# Editing a minibinder against NuoE

The surface our binder covers is made of two helical stretches and their adjoining loops, with aromatic and aliphatic side chains bordered by polar ones. It belongs to NADH-quinone oxidoreductase subunit NuoE from Chloroflexota.

Target sequence: MSVATEQAPSAVLDVSPEEKAVLDQILAENKGKPGATMVVLTLTQEKLGYVSPAMQRYLARELGVPLSHIYGVLTFYSFFRMSPVGRHKISICLGTACYVRGGPTLLEKFQQVLGVGVGETTEDRRFTLEVCRCVGACSQAPVVMIDDDIIGRVQPQNVGKILRDYE

Starting binder, 86 residues: GGEEDRLLREFGRRRLEIARRYLGRELERQKREFKRLFERYRRRIKDRKRRLKLYRMADGAVQYLQKGSTEESLRELERMVREVLA

All structures and binding outcomes here come from prediction, and none has been measured.

The binder meets the target mainly through its second and third helices. Each mutant is built on the best design so far, the current lead, and compared with it. Edits are always to the binder.

## G60->F/A61->F

Binder G60 and A61 are neighbours in helix 3, and neither makes steady contact with the target. Changing both to phenylalanine is predicted to make the binder bind better, and this mutant becomes the current lead.

F60 lies against target P34 and G35, while F61 meets target F76. The rings probably help by covering nonpolar surface that the small residues cannot reach, though we cannot divide the credit between them.

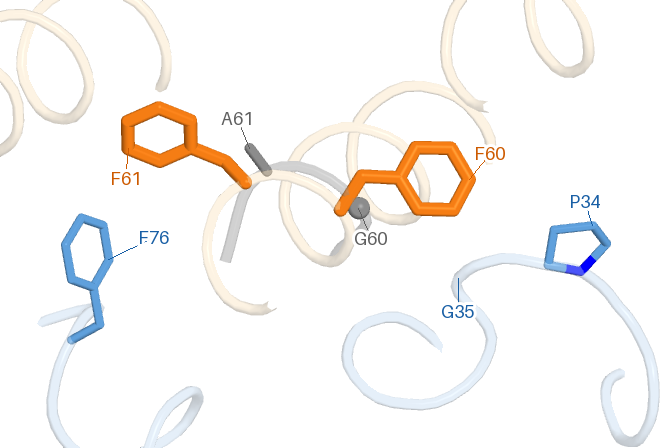
G60->F/A61->F beside target P34, G35 and F76, with old side chains gray, new ones orange and target residues blue. Dashes in these pictures mark polar contacts in a single prediction; the discussion ignores those that don't recur across predictions.

## Q66->N

Binder Q66, in helix 3, rests against target H69 and hydrogen-bonds to both it and the backbone of target S68. The Q66->N variant is a far weaker predicted binder than the current lead.

Asparagine keeps the hydrogen bond to H69 but loses the other contacts, and binder D59 and V62 also lose their contacts with that histidine. The amide is the same but one carbon shorter, so reach is the likely problem.

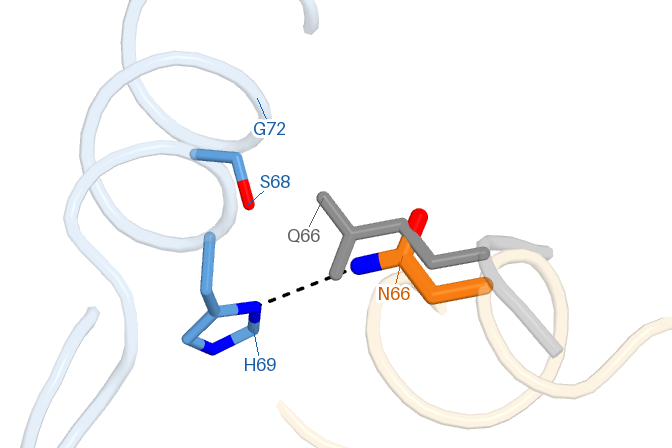
Q66->N with target S68, H69 and G72.

## R56->Y

Binder R56, in helix 3, lies along target P34 and G35. With R56->Y, the binder is a far weaker predicted hit than the current lead.

No reliable bound arrangement emerges, so we have no new contacts to read. A rigid ring may be unable to follow this loop as flexible arginine does.

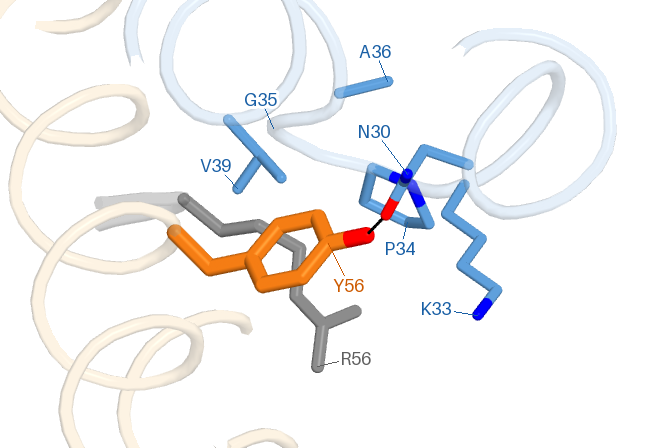
R56->Y near target K33, P34, G35 and V39.

## Q66->E

We return to binder Q66, which touches target H69 and the S68 backbone. Judged against the current lead, the Q66->E variant's predicted hold on the target is firmer, and the edit is carried forward.

Glutamate still lies against H69 and hydrogen-bonds to it, although the S68 bond is gone. It has the length that asparagine lacks, and its carboxylate may be a better partner for histidine than an amide is.

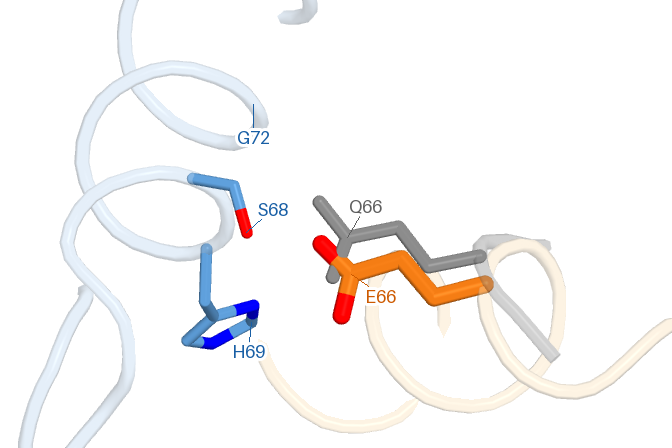
Q66->E with target S68, H69 and G72.

## E26->D/L52->F

Binder E26 sits in a loop with no lasting target contact, while L52 in helix 3 touches target V39 and L43. The two edits make no real difference to predicted binding, so the current lead stays.

D26 is also out of contact, and F52 touches the same pair as leucine. This nonpolar spot seems to accept a larger side chain without rewarding it.

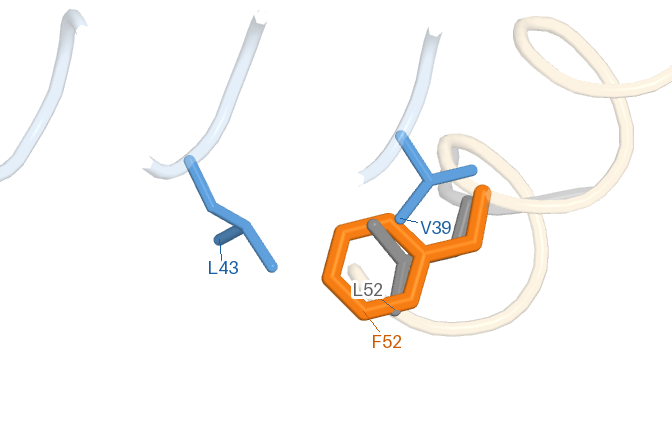
L52->F with target V39 and L43.

## F34->L/R48->A

Binder F34, in helix 2, sits against target F76 and Y77. Binder R48, in helix 3, forms a salt bridge with target E46, close to the like charge of target K47. The F34->L/R48->A variant is predicted to be a far weaker binder than the current lead.

L34 reaches only F76, A48 loses touch with the target, and several contacts with target H69 disappear. The missing ring or the missing salt bridge could be responsible, but neither edit is isolated.

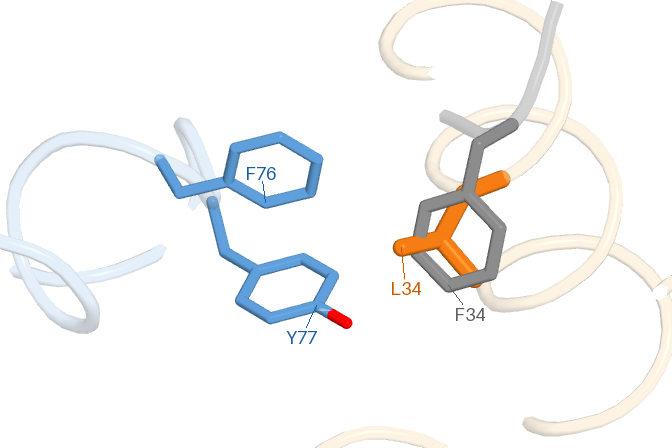
F34->L with target F76 and Y77.

## K35->V/R48->H

Binder K35, in helix 2, leans on target F76 and hydrogen-bonds to its backbone, while binder R48 pairs with target E46. With K35->V/R48->H, the binder is a weaker predicted hit than the current lead.

Valine still touches F76 but has no side-chain donor for the bond, and H48 only grazes target L43. Both edits remove a polar interaction made by a long side chain, and either may account for the decline.

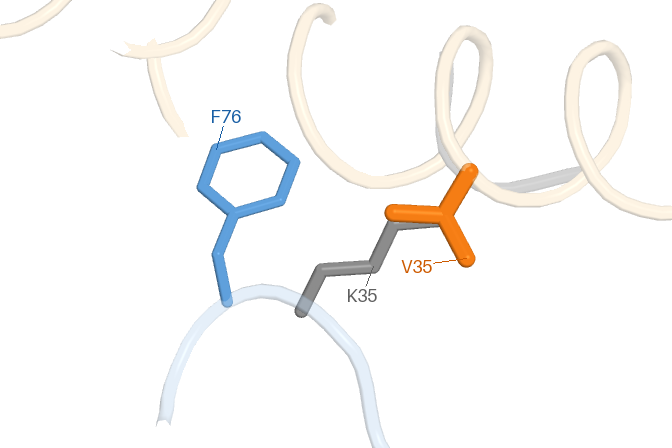
K35->V with target F76.

## R42->A/E66->M

Binder R42, in helix 2, rests on target F79, and binder E66 hydrogen-bonds to target H69. Judged against the current lead, the R42->A/E66->M variant's modelled hold is far looser.

A42 no longer reaches the target, and M66 touches H69 without the hydrogen bond. This fits the idea that position 66 needs polarity as well as length, but the loss at F79 may also contribute.

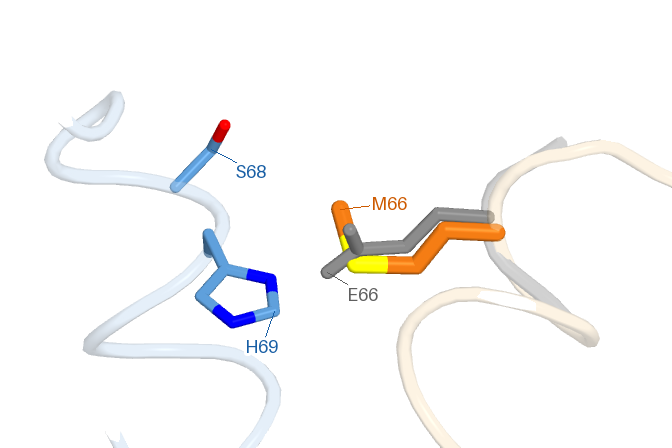
E66->M with target S68 and H69.

## F61->H

Binder F61 lies against target F76. F61->H is predicted to make the binder bind worse than the current lead.

Histidine makes no stable contact. Its smaller, more polar ring is probably a poorer partner for F76. This single edit suggests that F61 contributes in its own right.

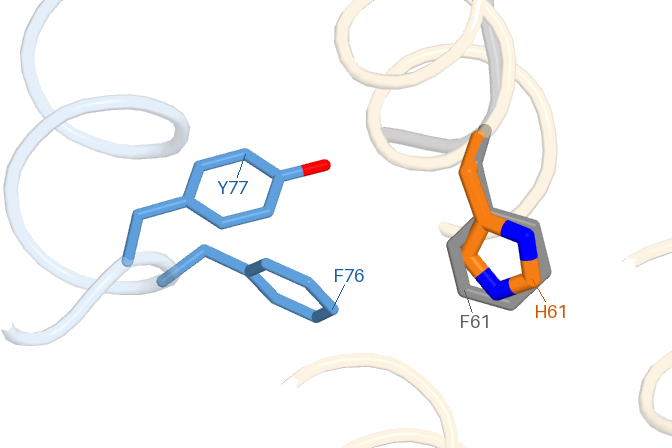
F61->H with target F76 and Y77.

## V62->F

Binder V62, in helix 3, nestles among target H69, V73, F76 and Y77. The V62->F variant is computed to be a far weaker binder than the current lead.

The ring keeps those neighbours and adds target G72, but binder A58 loses its packing against Y77 and binder D59 its hydrogen bond to H69. Extra bulk probably wedges the helix out of position. Notice that a residue can gain contacts while the design suffers.

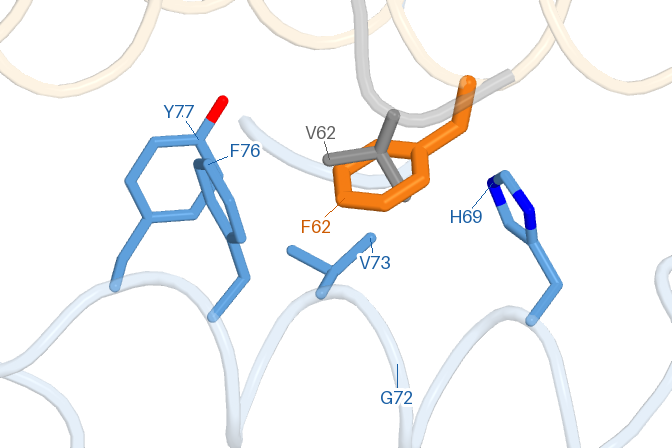
V62->F among target H69, G72, V73, F76 and Y77.

## R42->P

Binder R42 covers target F79, and this time it changes alone. With R42->P, the binder is a weaker predicted hit than the current lead.

Like alanine, proline loses touch with F79. It also lacks the backbone NH that a helix uses for hydrogen bonding, so distortion of helix 2 may add to the cost.

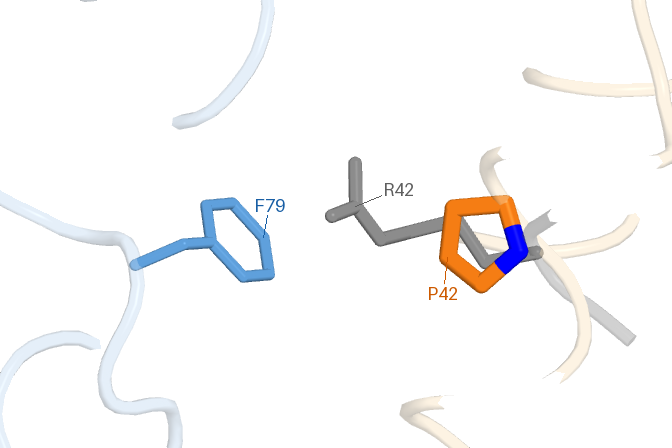
R42->P with target F79.

## F60->W

Binder F60 lies over target P34 and G35. Judged against the current lead, the F60->W variant's predicted hold is looser.

Tryptophan finds no settled contact. Binder R56 also loses a hydrogen bond to the P34 backbone and comes close to the positive charge of target K33. The larger ring apparently fits this loop poorly and disturbs its neighbours.

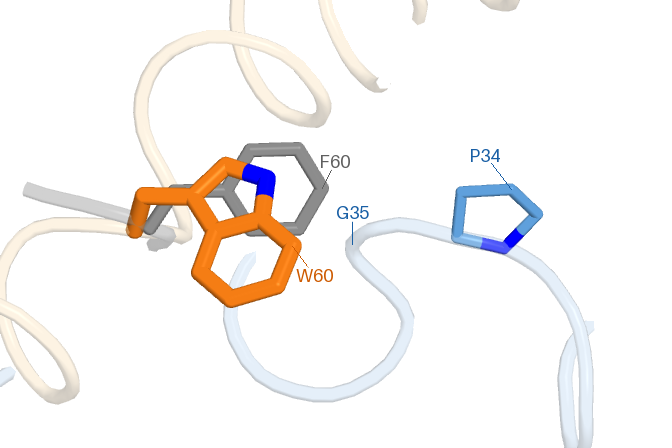
F60->W with target P34 and G35.

## A58->G/L77->M

Binder A58, in helix 3, touches target M38 and Y77, and its backbone hydrogen-bonds to that tyrosine. Binder L77, in helix 4, has no steady target contact. Together the edits are predicted to make the binder bind better, and both enter the current lead.

G58 keeps only the backbone bond, and binder M77 stays off the interface. The contacts do not explain the gain. Removing a methyl group might let helix 3 settle closer, or methionine might improve the binder's own packing.

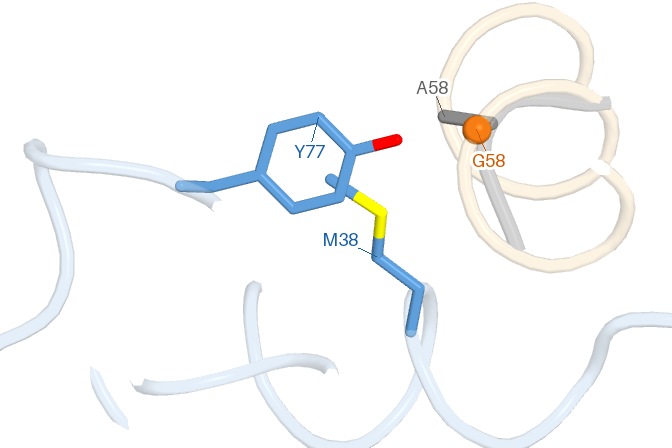
A58->G with target M38 and Y77.

## K35->W/Y55->T

Binder K35 touches target F76, and binder Y55, in helix 3, spreads across target M38, V39 and T42. The K35->W/Y55->T variant is expected to be a far weaker binder than the current lead.

The prediction cannot place this mutant on the target with confidence. Threonine is probably too small to cover the tyrosine's patch, and tryptophan may crowd F76, but their effects cannot be separated.

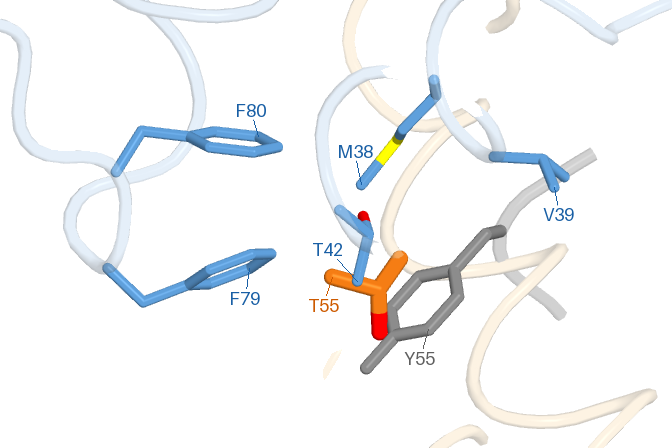
Y55->T, with the mutant laid onto the earlier design's pose, near target M38, V39, T42 and F79.

## F34->E/D59->E

Binder F34 touches target F76 and Y77. Binder D59, in helix 3, lies against target G35 and M38 and hydrogen-bonds to the M38 backbone and to target H69. With F34->E/D59->E, the binder is a predicted hit comparable to the current lead, which stays.

E34 drops out of contact. E59 keeps the aspartate's interactions and adds hydrogen bonds to target T37, while binder V62 loses touch with H69 and Y77. Gains may be offsetting losses. At least in this pairing, the ring at binder position 34 is dispensable.

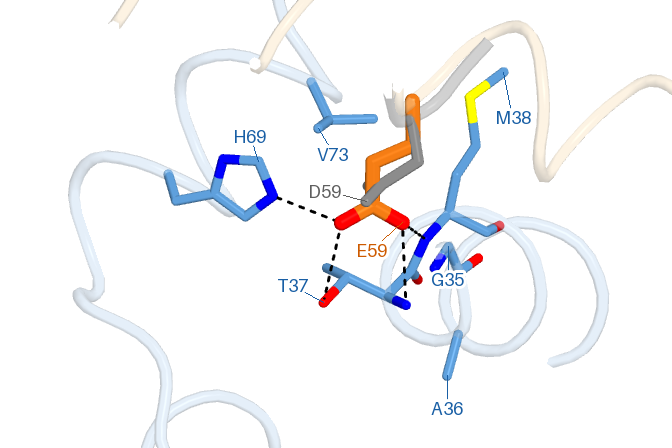
D59->E with target G35, T37, M38 and H69.

## Y55->F/L65->R

Binder Y55 covers target M38, V39 and T42, and binder L65, in helix 3, rests on target F76. Judged against the current lead, the Y55->F/L65->R variant's computed hold is looser.

F55 trades V39 for target F79, and R65 leaves F76 and only brushes target G72. Binder F60 also comes off target P34 and G35. Replacing a nonpolar contact with a charge is a plausible cause, though the missing hydroxyl may matter too.

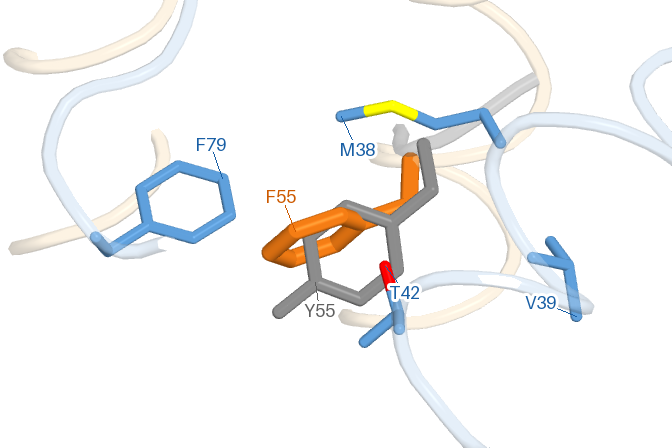
Y55->F with target M38, V39, T42 and F79.

## R56->M/V62->A

Binder R56 hydrogen-bonds to the backbone of target P34 and touches target G35 and V39. Binder V62 sits among target H69, V73, F76 and Y77. These edits are predicted to make the binder bind far worse than the current lead.

M56 keeps only G35, and A62 makes just glancing contact with H69 and V73. Alanine probably underfills the space that phenylalanine seems to overfill, while methionine cannot supply arginine's hydrogen bond. Either could drive the result.

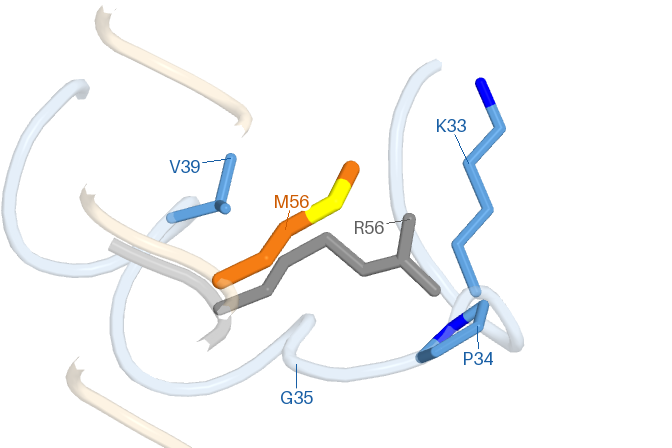
R56->M with target K33, P34, G35 and V39.

## S69->M

Binder S69 lies in the loop after helix 3 and makes no steady target contact. The S69->M variant is a far weaker predicted binder than the current lead.

Methionine does not engage the target either, so the contacts offer no explanation. Serine may help shape the turn out of helix 3.

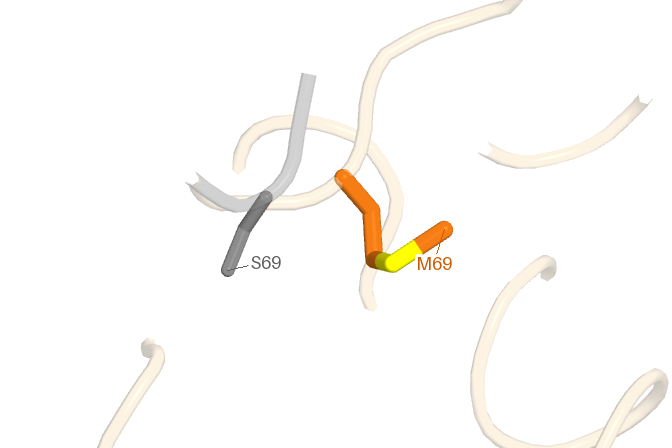
S69->M, with no target residue close enough to draw.

## The resulting design

The best design overall carries A58->G/G60->F/A61->F/Q66->E/L77->M. It is predicted to bind far better than the starting binder, and its interface is modelled with confidence.

Final sequence: GGEEDRLLREFGRRRLEIARRYLGRELERQKREFKRLFERYRRRIKDRKRRLKLYRMGDFFVQYLEKGSTEESLREMERMVREVLA

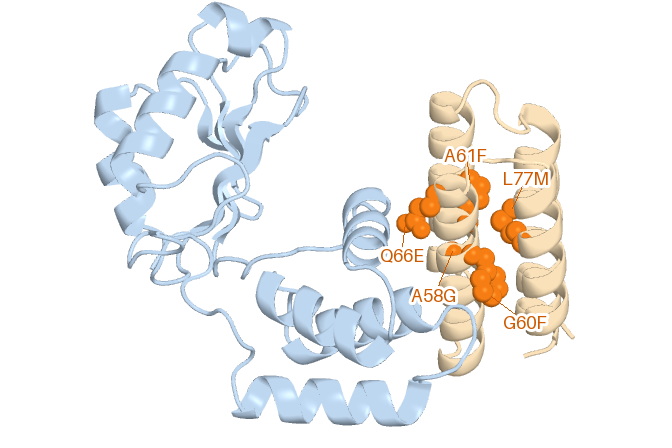
The whole final complex, with the target pale blue, the binder pale orange and side chains that differ from the start as orange spheres.

## What this target wants from a binder

The predictions favor nonpolar cover of the right size over target F76 and Y77. Binder V62 fits here as a compact branched residue, flanked by F61 and L65, with helix 2 adding K31, F34, K35 and F38. Binder Y55 covers target M38, V39 and T42, and R42 reaches target F79. Glycine at binder position 58 keeps a backbone bond to Y77, though its benefit is seen only together with binder M77.

At target P34 and G35, the predictions favor phenylalanine at binder position 60 and the flexible hydrogen-bond donor R56. At target H69 they favor acidic partners, with glutamate at binder position 66 and aspartate at 59, where glutamate also appears tolerated.

They disfavor larger rings at binder positions 60 and 62, tyrosine at 56, histidine at 61, the shorter asparagine at 66 and proline at 42. Binder S69 is also best left alone, since even an edit that makes no target contact can sharply weaken predicted binding.